# Mutating a minibinder against pseudouridine synthase

A lone tyrosine sits among the largely aliphatic and charged residues of this binding site on the target, pseudouridine synthase from Umboniibacter. All structures and binding changes below come from a computational model, not from experiment.

Target sequence: MDRWLAEHSNLSRSEAKAAVRAKRVKVDCHLAISASQKVDSEAVILVDNELVAIRVPQYVMLHKPLGVICATIDGLHQTVIDLLPPAFKTLHPVGRLDKETTGLVILTDDGQWSHRVAHPKYNCEKRYLVTTKWPIPEATIERLLAGVVLRDDPTPVAAKSIDRLADNQLMITISEGRYHQVRRMIAACENRVMQLHRTNIGSLELDISEGEWRQLTPEEVSSLA

Starting binder, the first working design: SADDALVRLIRELIRMMPNFRGDTPGYARYLDRRAREFNARYRSIYVIAWIDGNYYMRLRVTR

The predicted pose of the binder on its target:
């Protein structure tokens, strides 16, 4: 309980312990017995007859730069959390981009919403700008749309749509999220990804400069989950 | 009892939060309305306070 109060209120862990000793904490209308008391996920916890917190969930887009990882903590690399204000330290990435991939990342503290956006069974479409080492023949685009077999994965995977932008550039839409999927699809076509940039997650389009962040609008949040 | 009703209210407020995803002003209006209804029924003074990006529901008694 004391750790929970420190995470969800303005109390430190020591202040939470003091509050319990002072009979200021209630669990479901009953005085808390101890600061180490276990509480279930549905428990209503009050301090001084006030709700500890109803924290309003946050929904943020970030334009992830190169070299930043999608993790909450890392001793060696800058994380997506490090690029956000301190108030957002409790957010987690919704899905992940590789360290060498740039573009759209969503972060939130709404776990149920995050699950509905990221879980494979919902098949959220993602769109990427792909720059390849060599020119991309039209036959390669046809293969990517028809389906390719990835190394170590017997089930073929197909792009949902492809738009050619240049000899070595495609806009590719996928509805799956296999490990390094776009890079592996291009590799299966005897080419190599040199730059990979995510522009869309579902209906959400990246519209901010590299390294910037903004909150999602209510319409954006509701459209995704 | 009033204590039981308070617990049920708070649980409902938390359960309703997903209907207001990304709509902080709408959720604030909903919280305020429910607090006023509770106060009228149970003769309490329950106010919503916004502190450092959090909403807090406070019970204030002025009998």
């Amino acid at each position: 309980m004391d750790r929970w109060l420190a995470e969800h209120s303005n109390l430190s862990r020591s202040e939470a312990k003091a509050a319990v000793r002072a009979k200021r904490v209630k669990v479901d209308c009953h005085l808390a017995i101890s600061a180490s008391q276990k509480v279930d996920s549905e428990a209503v916890i009050l301090v001084d007859n006030e709700l500890v917190a109803i924290r309003v969930p946050q929904y943020v887009m970030l334009h992830k730069p190169l070299g930043v990882i999608c993790a909450t903590i890392d001793g060696l690399h800058q994380t997506v959390i490090d690029l956000l204000p301190p108030a957002f330290k409790t957010l987690h990435p919704v899905g992940r981009l590789d360290k060498e991939t740039t573009g759209l990342v969503i972060l939130t503290d709404d776990g149920q919403w995050s699950h509905r956006v990221a879980h494979p069974k919902y098949n959220c479409e993602k769109r990427y700008l792909v720059t390849t080492k060599w020119p991309i023949p039209e036959a390669t685009i046809e293969r990517l749309l028809a389906g390719v077999v990835l190394r170590d994965d017997p089930t073929p995977v197909a792009a949902k749509s492809i738009d050619r932008l240049a000899d070595n550039q495609l806009m590719i839409t996928i509805s799956e999220g296999r490990y390094h999927q776009v890079r592996r699809m291009i590799a299966a076509c005897e080419n190599r990804v040199m730059q990979l940039h995510r522009t869309n997650i579902g209906s959400l389009e990246l519209d901010i400069s590299e390294g910037e962040w903004r909150q999602l609008t209510p319409e954006e949040v509701s459209s995704l989950a | 009892s009033a204590d039981d009703a308070l617990v049920r209210l708070i649980r409902e407020l938390i359960r309703m939060m997903p209907n207001f995803r990304g709509d902080t002003p709408g959720y604030a209006r909903y919280l305020d309305r429910r607090a006023r209804e509770f106060n009228a029924r149970y003769r309490s003074i329950y106010v919503i306070a916004w502190i450092d990006g959090n909403y807090y529901m406070r019970l204030r008694v002025t009998r």

1. Assume L to Q at position 13 and D to I at position 23 are introduced. In the binder, helix residue L13 rests on target I54, and loop residue D23 on target P218. Is binding predicted to drop? Yes, and the working design stays. The variant has no reliable pose. Polar glutamine may suit the greasy I54 poorly, but either mutation could be responsible.

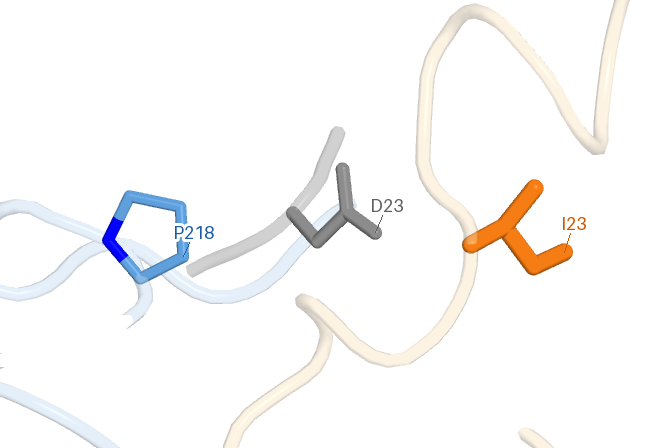
D to I at position 23 near target P218, overlaid on the earlier pose, with the old side chain gray, the new one orange and target residues blue. Here and below, any dashes link polar atoms that lie close in one sampled model; the discussion ignores those that don't recur across predictions.

2. This variant has N to H at position 19, D to N at 23, I to M at 45 and M to L at 57. Binder D23 meets target P218, binder M57 grazes target L51, and the other two lack steady contacts. How does predicted binding shift, if at all? It hardly shifts, and the mutations are dropped. No dependable pose is available to explain why.

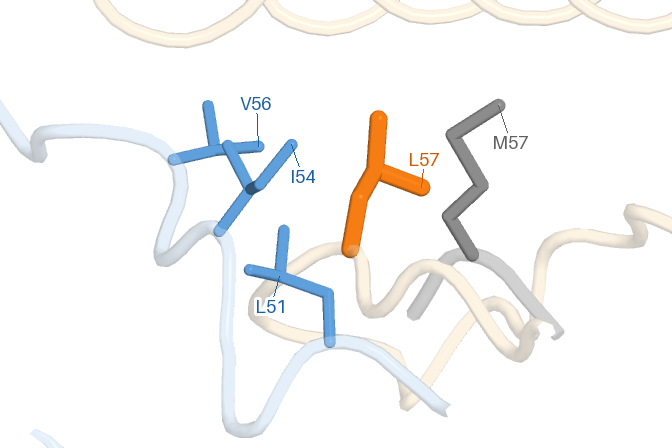
M to L at position 57, overlaid on the earlier pose, with target L51, I54 and V56.

3. Take D to E at position 3, in the first helix against target C29, and Y to W at position 56, in the second strand against target V52 and A53. In which direction is affinity predicted to move? Neither, so the working design stands. Both mutations enlarge a side chain while keeping its character, which may explain the tolerance, though the pose is uncertain.

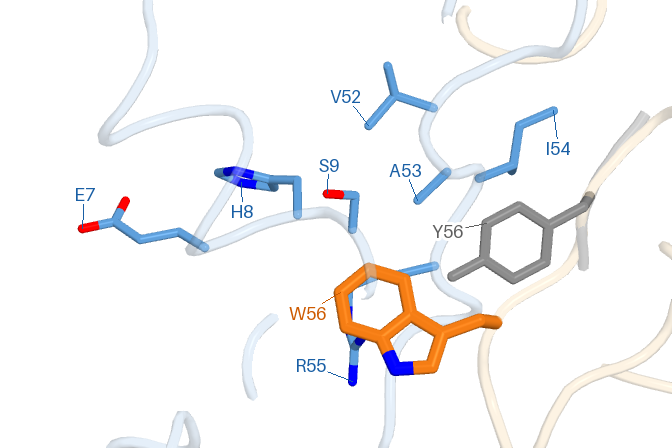
Y to W at position 56, overlaid on the earlier pose, with target residues including V52, A53, I54 and R55.

4. Y to F at position 46 alters a first-strand residue with no steady target contact. Can it be regarded as beneficial for predicted binding? No, it is inconsequential and is not kept. Phenylalanine makes no lasting contact either, so the lost hydroxyl probably contributes little.

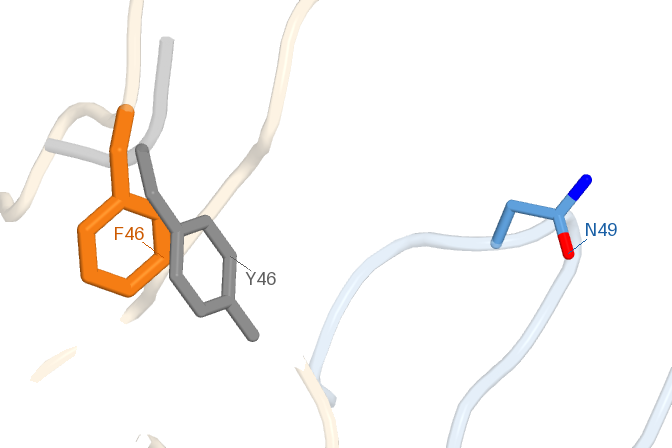
Y to F at position 46, with target N49.

5. Consider R to P at position 21, Y to F at 27, I to L at 45 and Y to F at 56. Binder R21 reaches from a loop to target Y59, W113 and V221 and forms a salt bridge with target D110. Binder Y27 lies on target I54 and V56, binder Y56 on target V52 and A53, and binder I45 has no steady partner. Is predicted binding raised, lowered or preserved? It is raised, and this becomes the working design. Binder P21 keeps only target Y59, and binder F27 only target V56. Binder F56 moves onto target R55 and A87, and binder M17 gains target I54. A stiffer loop and less polar rings may help, but no single mutation can be credited.

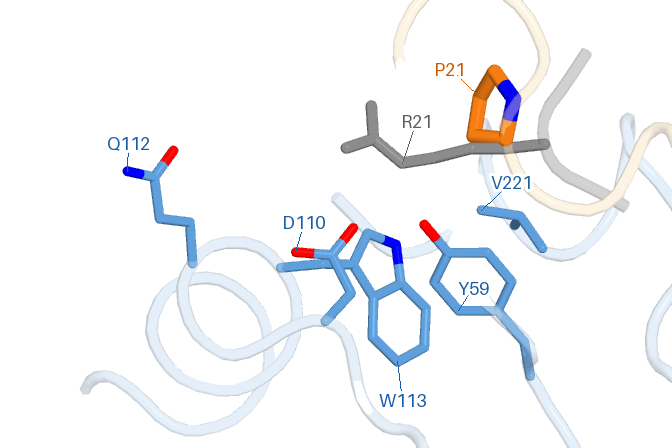
R to P at position 21, with target Y59, D110, Q112, W113 and V221.

6. Here the mutations are F to N at position 27, F to Y at 56, R to Y at 58 and V to F at 61. Binder F27 covers target V56, binder F56 meets target R55 and A87, and binder R58 brushes target E50. Binder V61 touches target L46 and pairs backbones with target N49. Does predicted binding match, exceed or fall short of the working design's? It falls far short, and the variant is discarded. No reliable pose emerges. Trading the ring over target V56 for a small polar group is one plausible cause among several.

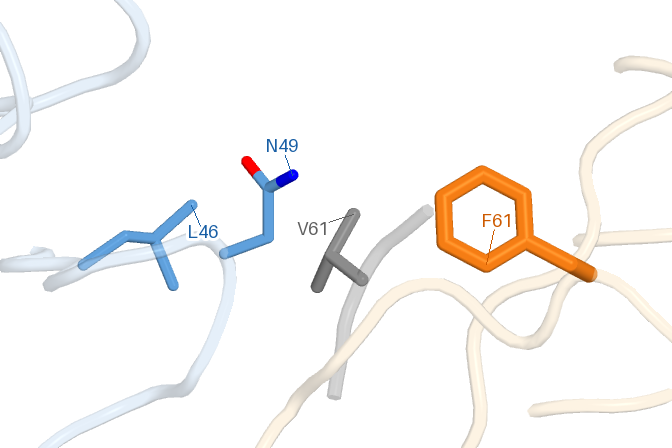
V to F at position 61, overlaid on the earlier pose, with target L46 and N49.

7. Suppose G to Y at position 22 and I to V at position 48 are introduced. Binder G22, in a loop, skims target V56, P57, Y59 and P218, while binder I48, in the first strand, has no steady contact. Is binding predicted to drop? No, it is predicted to rise greatly, and both mutations carry forward. Binder Y22 settles against target Y59, P218, V221 and S222. Hydrogen bonds appear from binder T24 to target Q58, from the backbone of binder N54 to target R55, and between the backbones of binder Y55 and target V56, while binder M17 leaves target R55. The gain may reflect better seating of the whole binder, which either mutation could cause.

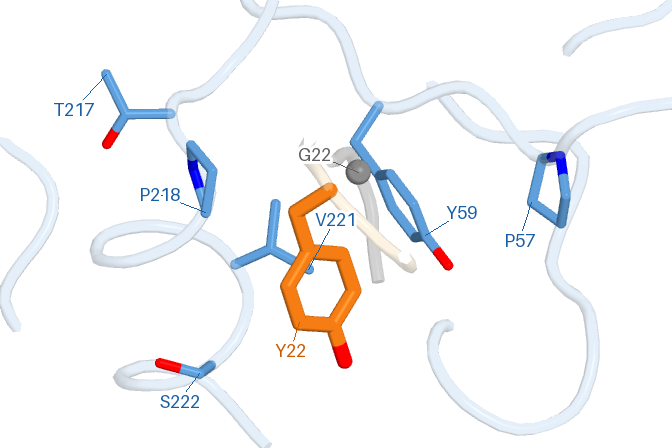
G to Y at position 22, with target residues including Y59, P218, V221 and S222.

8. N to S at position 19 changes a first-helix residue with no lasting target contact. How does predicted binding shift, if at all? It stays about level, and the working design is unchanged. Serine also stays off the target, so the choice between these small polar residues seems unimportant.

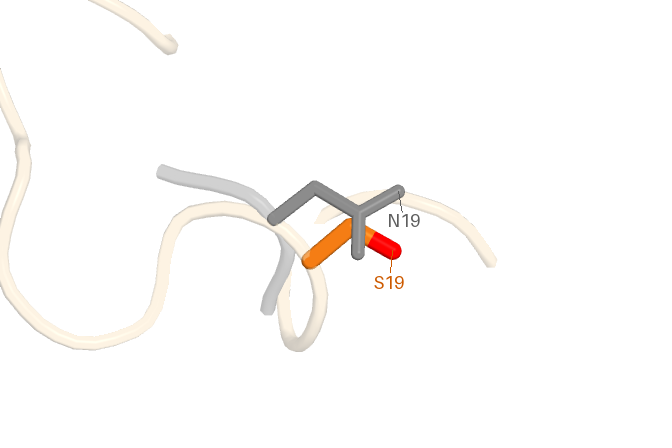
N to S at position 19, with no target residue close enough to draw.

9. This variant combines P to R at position 21, Y to G at 22 and F to Y at 56. Binder P21 grazes target P57 and Y59, binder Y22 lies against target Y59, P218, V221 and S222, and binder F56 against target A53, I54 and R55. Which way is affinity predicted to move? Sharply downward, so the variant is set aside. Its pose is unreliable. It shares F to Y at 56 with variant 6, hinting that a hydroxyl fits badly there, though neither variant isolates it.

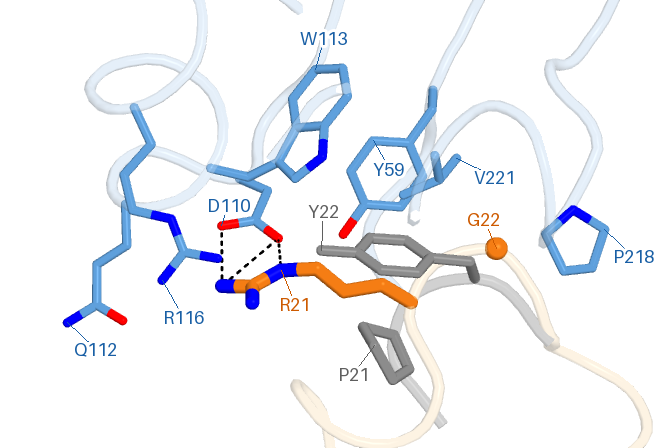
P to R at position 21 and Y to G at position 22, with target residues including Y59, D110, P218 and V221.

10. P to A at position 18 affects a first-helix residue with no steady target contact. Can it be regarded as beneficial for predicted binding? Yes, and it joins the working design. Alanine gains no contact, so the interface does not explain the result. It may steady the helix by supplying the backbone NH that proline lacks.

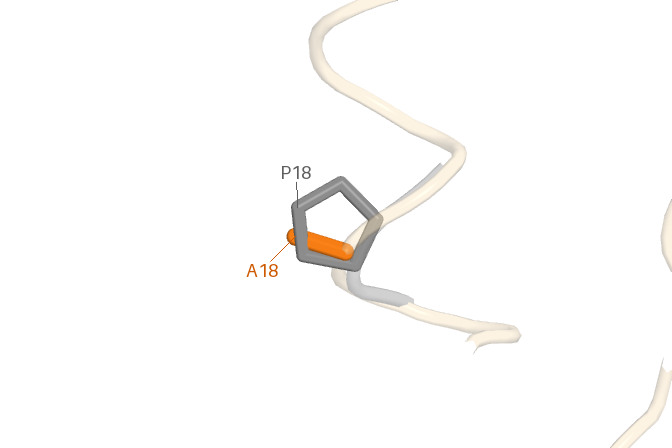
P to A at position 18, with no target residue close enough to draw.

11. Consider L to M at position 13, Y to G at 22 and Y to R at 46. Binder Y22 lies against target Y59, P218, V221 and S222, while the other two currently lack steady contacts. Is predicted binding raised, lowered or preserved? It is raised, and all three are kept. Binder G22 only skims that patch, and binder M13 and R46 find no steady partners, so contacts do not account for the gain. The ring at 22 appears dispensable in this setting.

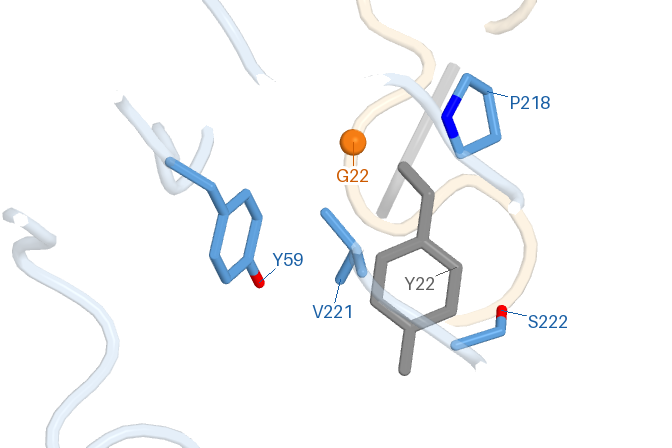
Y to G at position 22, with target Y59, P218, V221 and S222.

12. Take D to R at position 4, P to R at 21, D to N at 23 and F to Y at 27. Binder D4 has no steady contact, and binder P21 grazes target Y59, P218, V221 and S222. Binder D23 meets target P218, and binder F27 target V56. Does predicted binding match, exceed or fall short of the working design's? It roughly matches, and nothing is adopted. Binder N23 and Y27 keep the same partners, and binder M57 gains target L51. Binder R21 lies on target Y59 and V221 and forms a salt bridge with target D110, but nearby target R116 may offset that attraction.

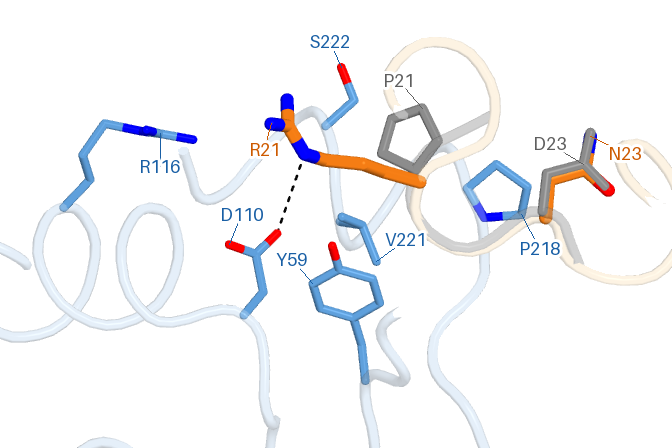
P to R at position 21 and D to N at position 23, with target residues including Y59, D110, R116 and P218.

13. Assume R to N at position 11, Y to I at 55 and M to F at 57 are introduced. Binder R11, in the first helix, forms a salt bridge with target D28 and a hydrogen bond to the backbone of target E42. In the second strand, binder Y55 rests on target Q58, A87 and F88 and hydrogen-bonds to target Q215. Binder Y55 and M57 pair backbones with target V56 and I54, respectively. Is binding predicted to drop? Yes, and the working design stays. The backbone pairing survives, and binder F57 adds packing on target L51 and I54. However, binder N11 loses the salt bridge, binder I55 loses target Q58, A87 and Q215, and binder T24 loses its bond to target Q58. These losses probably outweigh the added packing.

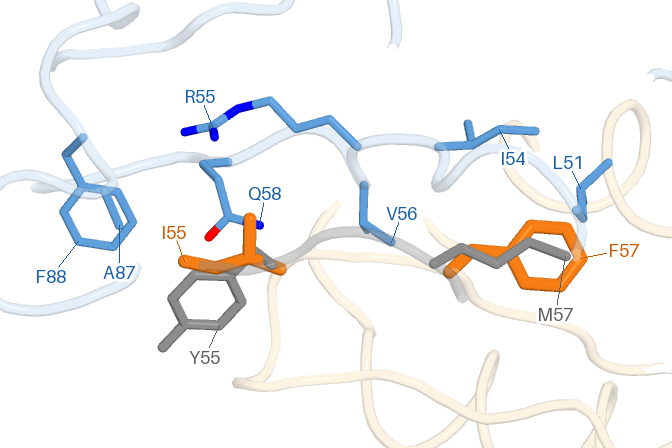
Y to I at position 55 and M to F at position 57, with target residues including L51, I54, V56 and F88.

14. This variant has R to F at position 11, Y to L at 55, M to L at 57 and V to Y at 61. The first three start with the contacts just described, and binder V61 meets target L46 and N49. How does predicted binding shift, if at all? It shifts downward, and the variant is dropped. Binder L57 adds packing on target L51 and I54, and binder Y61 hydrogen-bonds to target K26 and N49. Binder L55 keeps its packing but cannot bond to target Q215. Binder F11 and R60 no longer form salt bridges with target D28 and E50, respectively, and binder M17 leaves target I54. The lost polar pairings may be the larger effect.

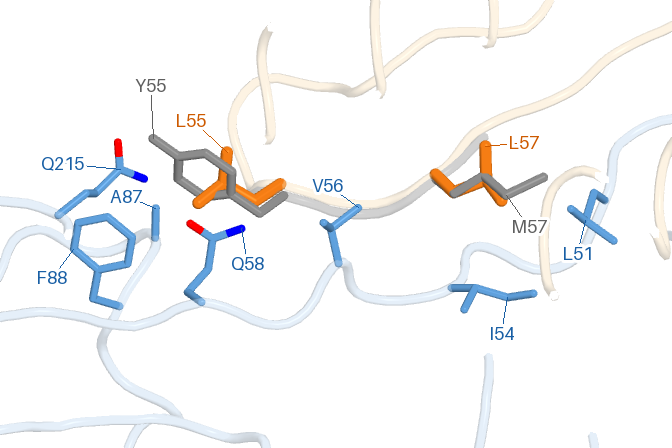
Y to L at position 55 and M to L at position 57, with target residues including L51, I54, F88 and Q215.

15. Y to R at position 55 replaces the binder ring that lies on target Q58, A87 and F88 and bonds to target Q215. Which way is affinity predicted to move? Steeply downward, so the working design stands. Arginine keeps the backbone pairing, touches target F88 and hydrogen-bonds to target Q58, but loses target A87 and Q215. Binder N54 also loses its bond to target R55. A flexible, charged side chain probably fits this partly greasy spot less well than a ring with a polar tip.

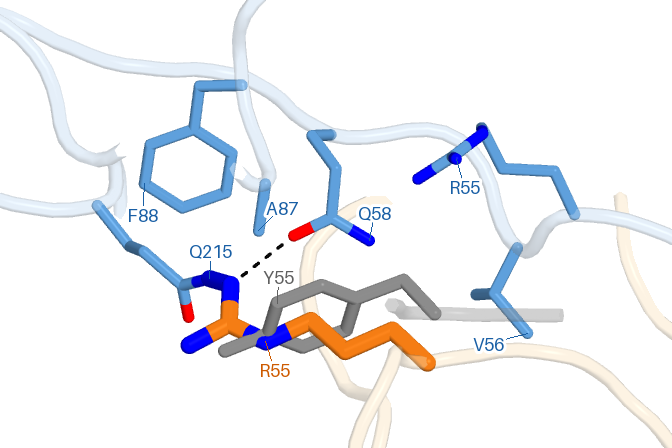
Y to R at position 55, with target R55, V56, Q58, A87, F88 and Q215.

The best design is variant 11, with a confidently modelled interface and predicted binding far above that of the start.

Final sequence: SADDALVRLIREMIRMMANFPGDTPGFARYLDRRAREFNARYRSLRVVAWIDGNYFMRLRVTR

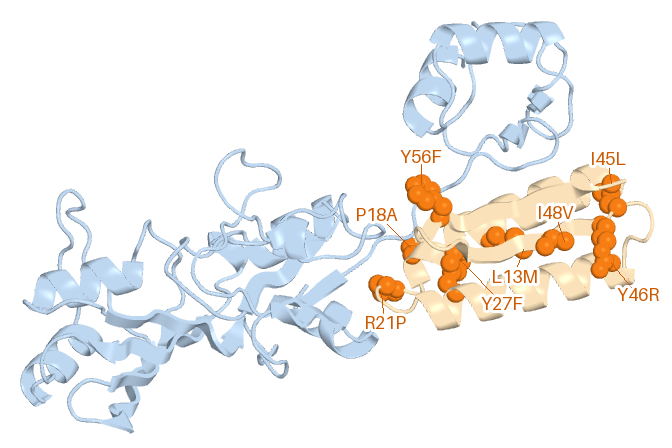
The final complex, with the target pale blue, the binder pale orange and side chains that differ from the start as orange spheres.

The predictions favor a binder whose second strand pairs, through the backbones of positions 55, 57, 59 and 61, with target V56, I54, L51 and N49. Hydrophobic side chains at binder positions 7, 10, 14, 17, 27 and 51 cover target V44, L51, I54 and V56. The clearest side-chain preference is tyrosine at binder position 55, which offers a ring to target A87 and F88 and a hydrogen bond to target Q215. Evidence from combined mutations also favors phenylalanine at 56, a ring at 27 and arginine at 11 facing target D28, and the best design pairs binder R58 and R60 with target E50. Away from the target, alanine is preferred to proline at binder position 18.

The predictions argue against arginine at 55 and, less firmly, against aliphatic residues there, tyrosine at 56 or a small polar residue at 27. Extra contacts from binder positions 21 and 22 are not reliably rewarded, so neither a salt bridge to target D110 nor a ring against target Y59 appears necessary.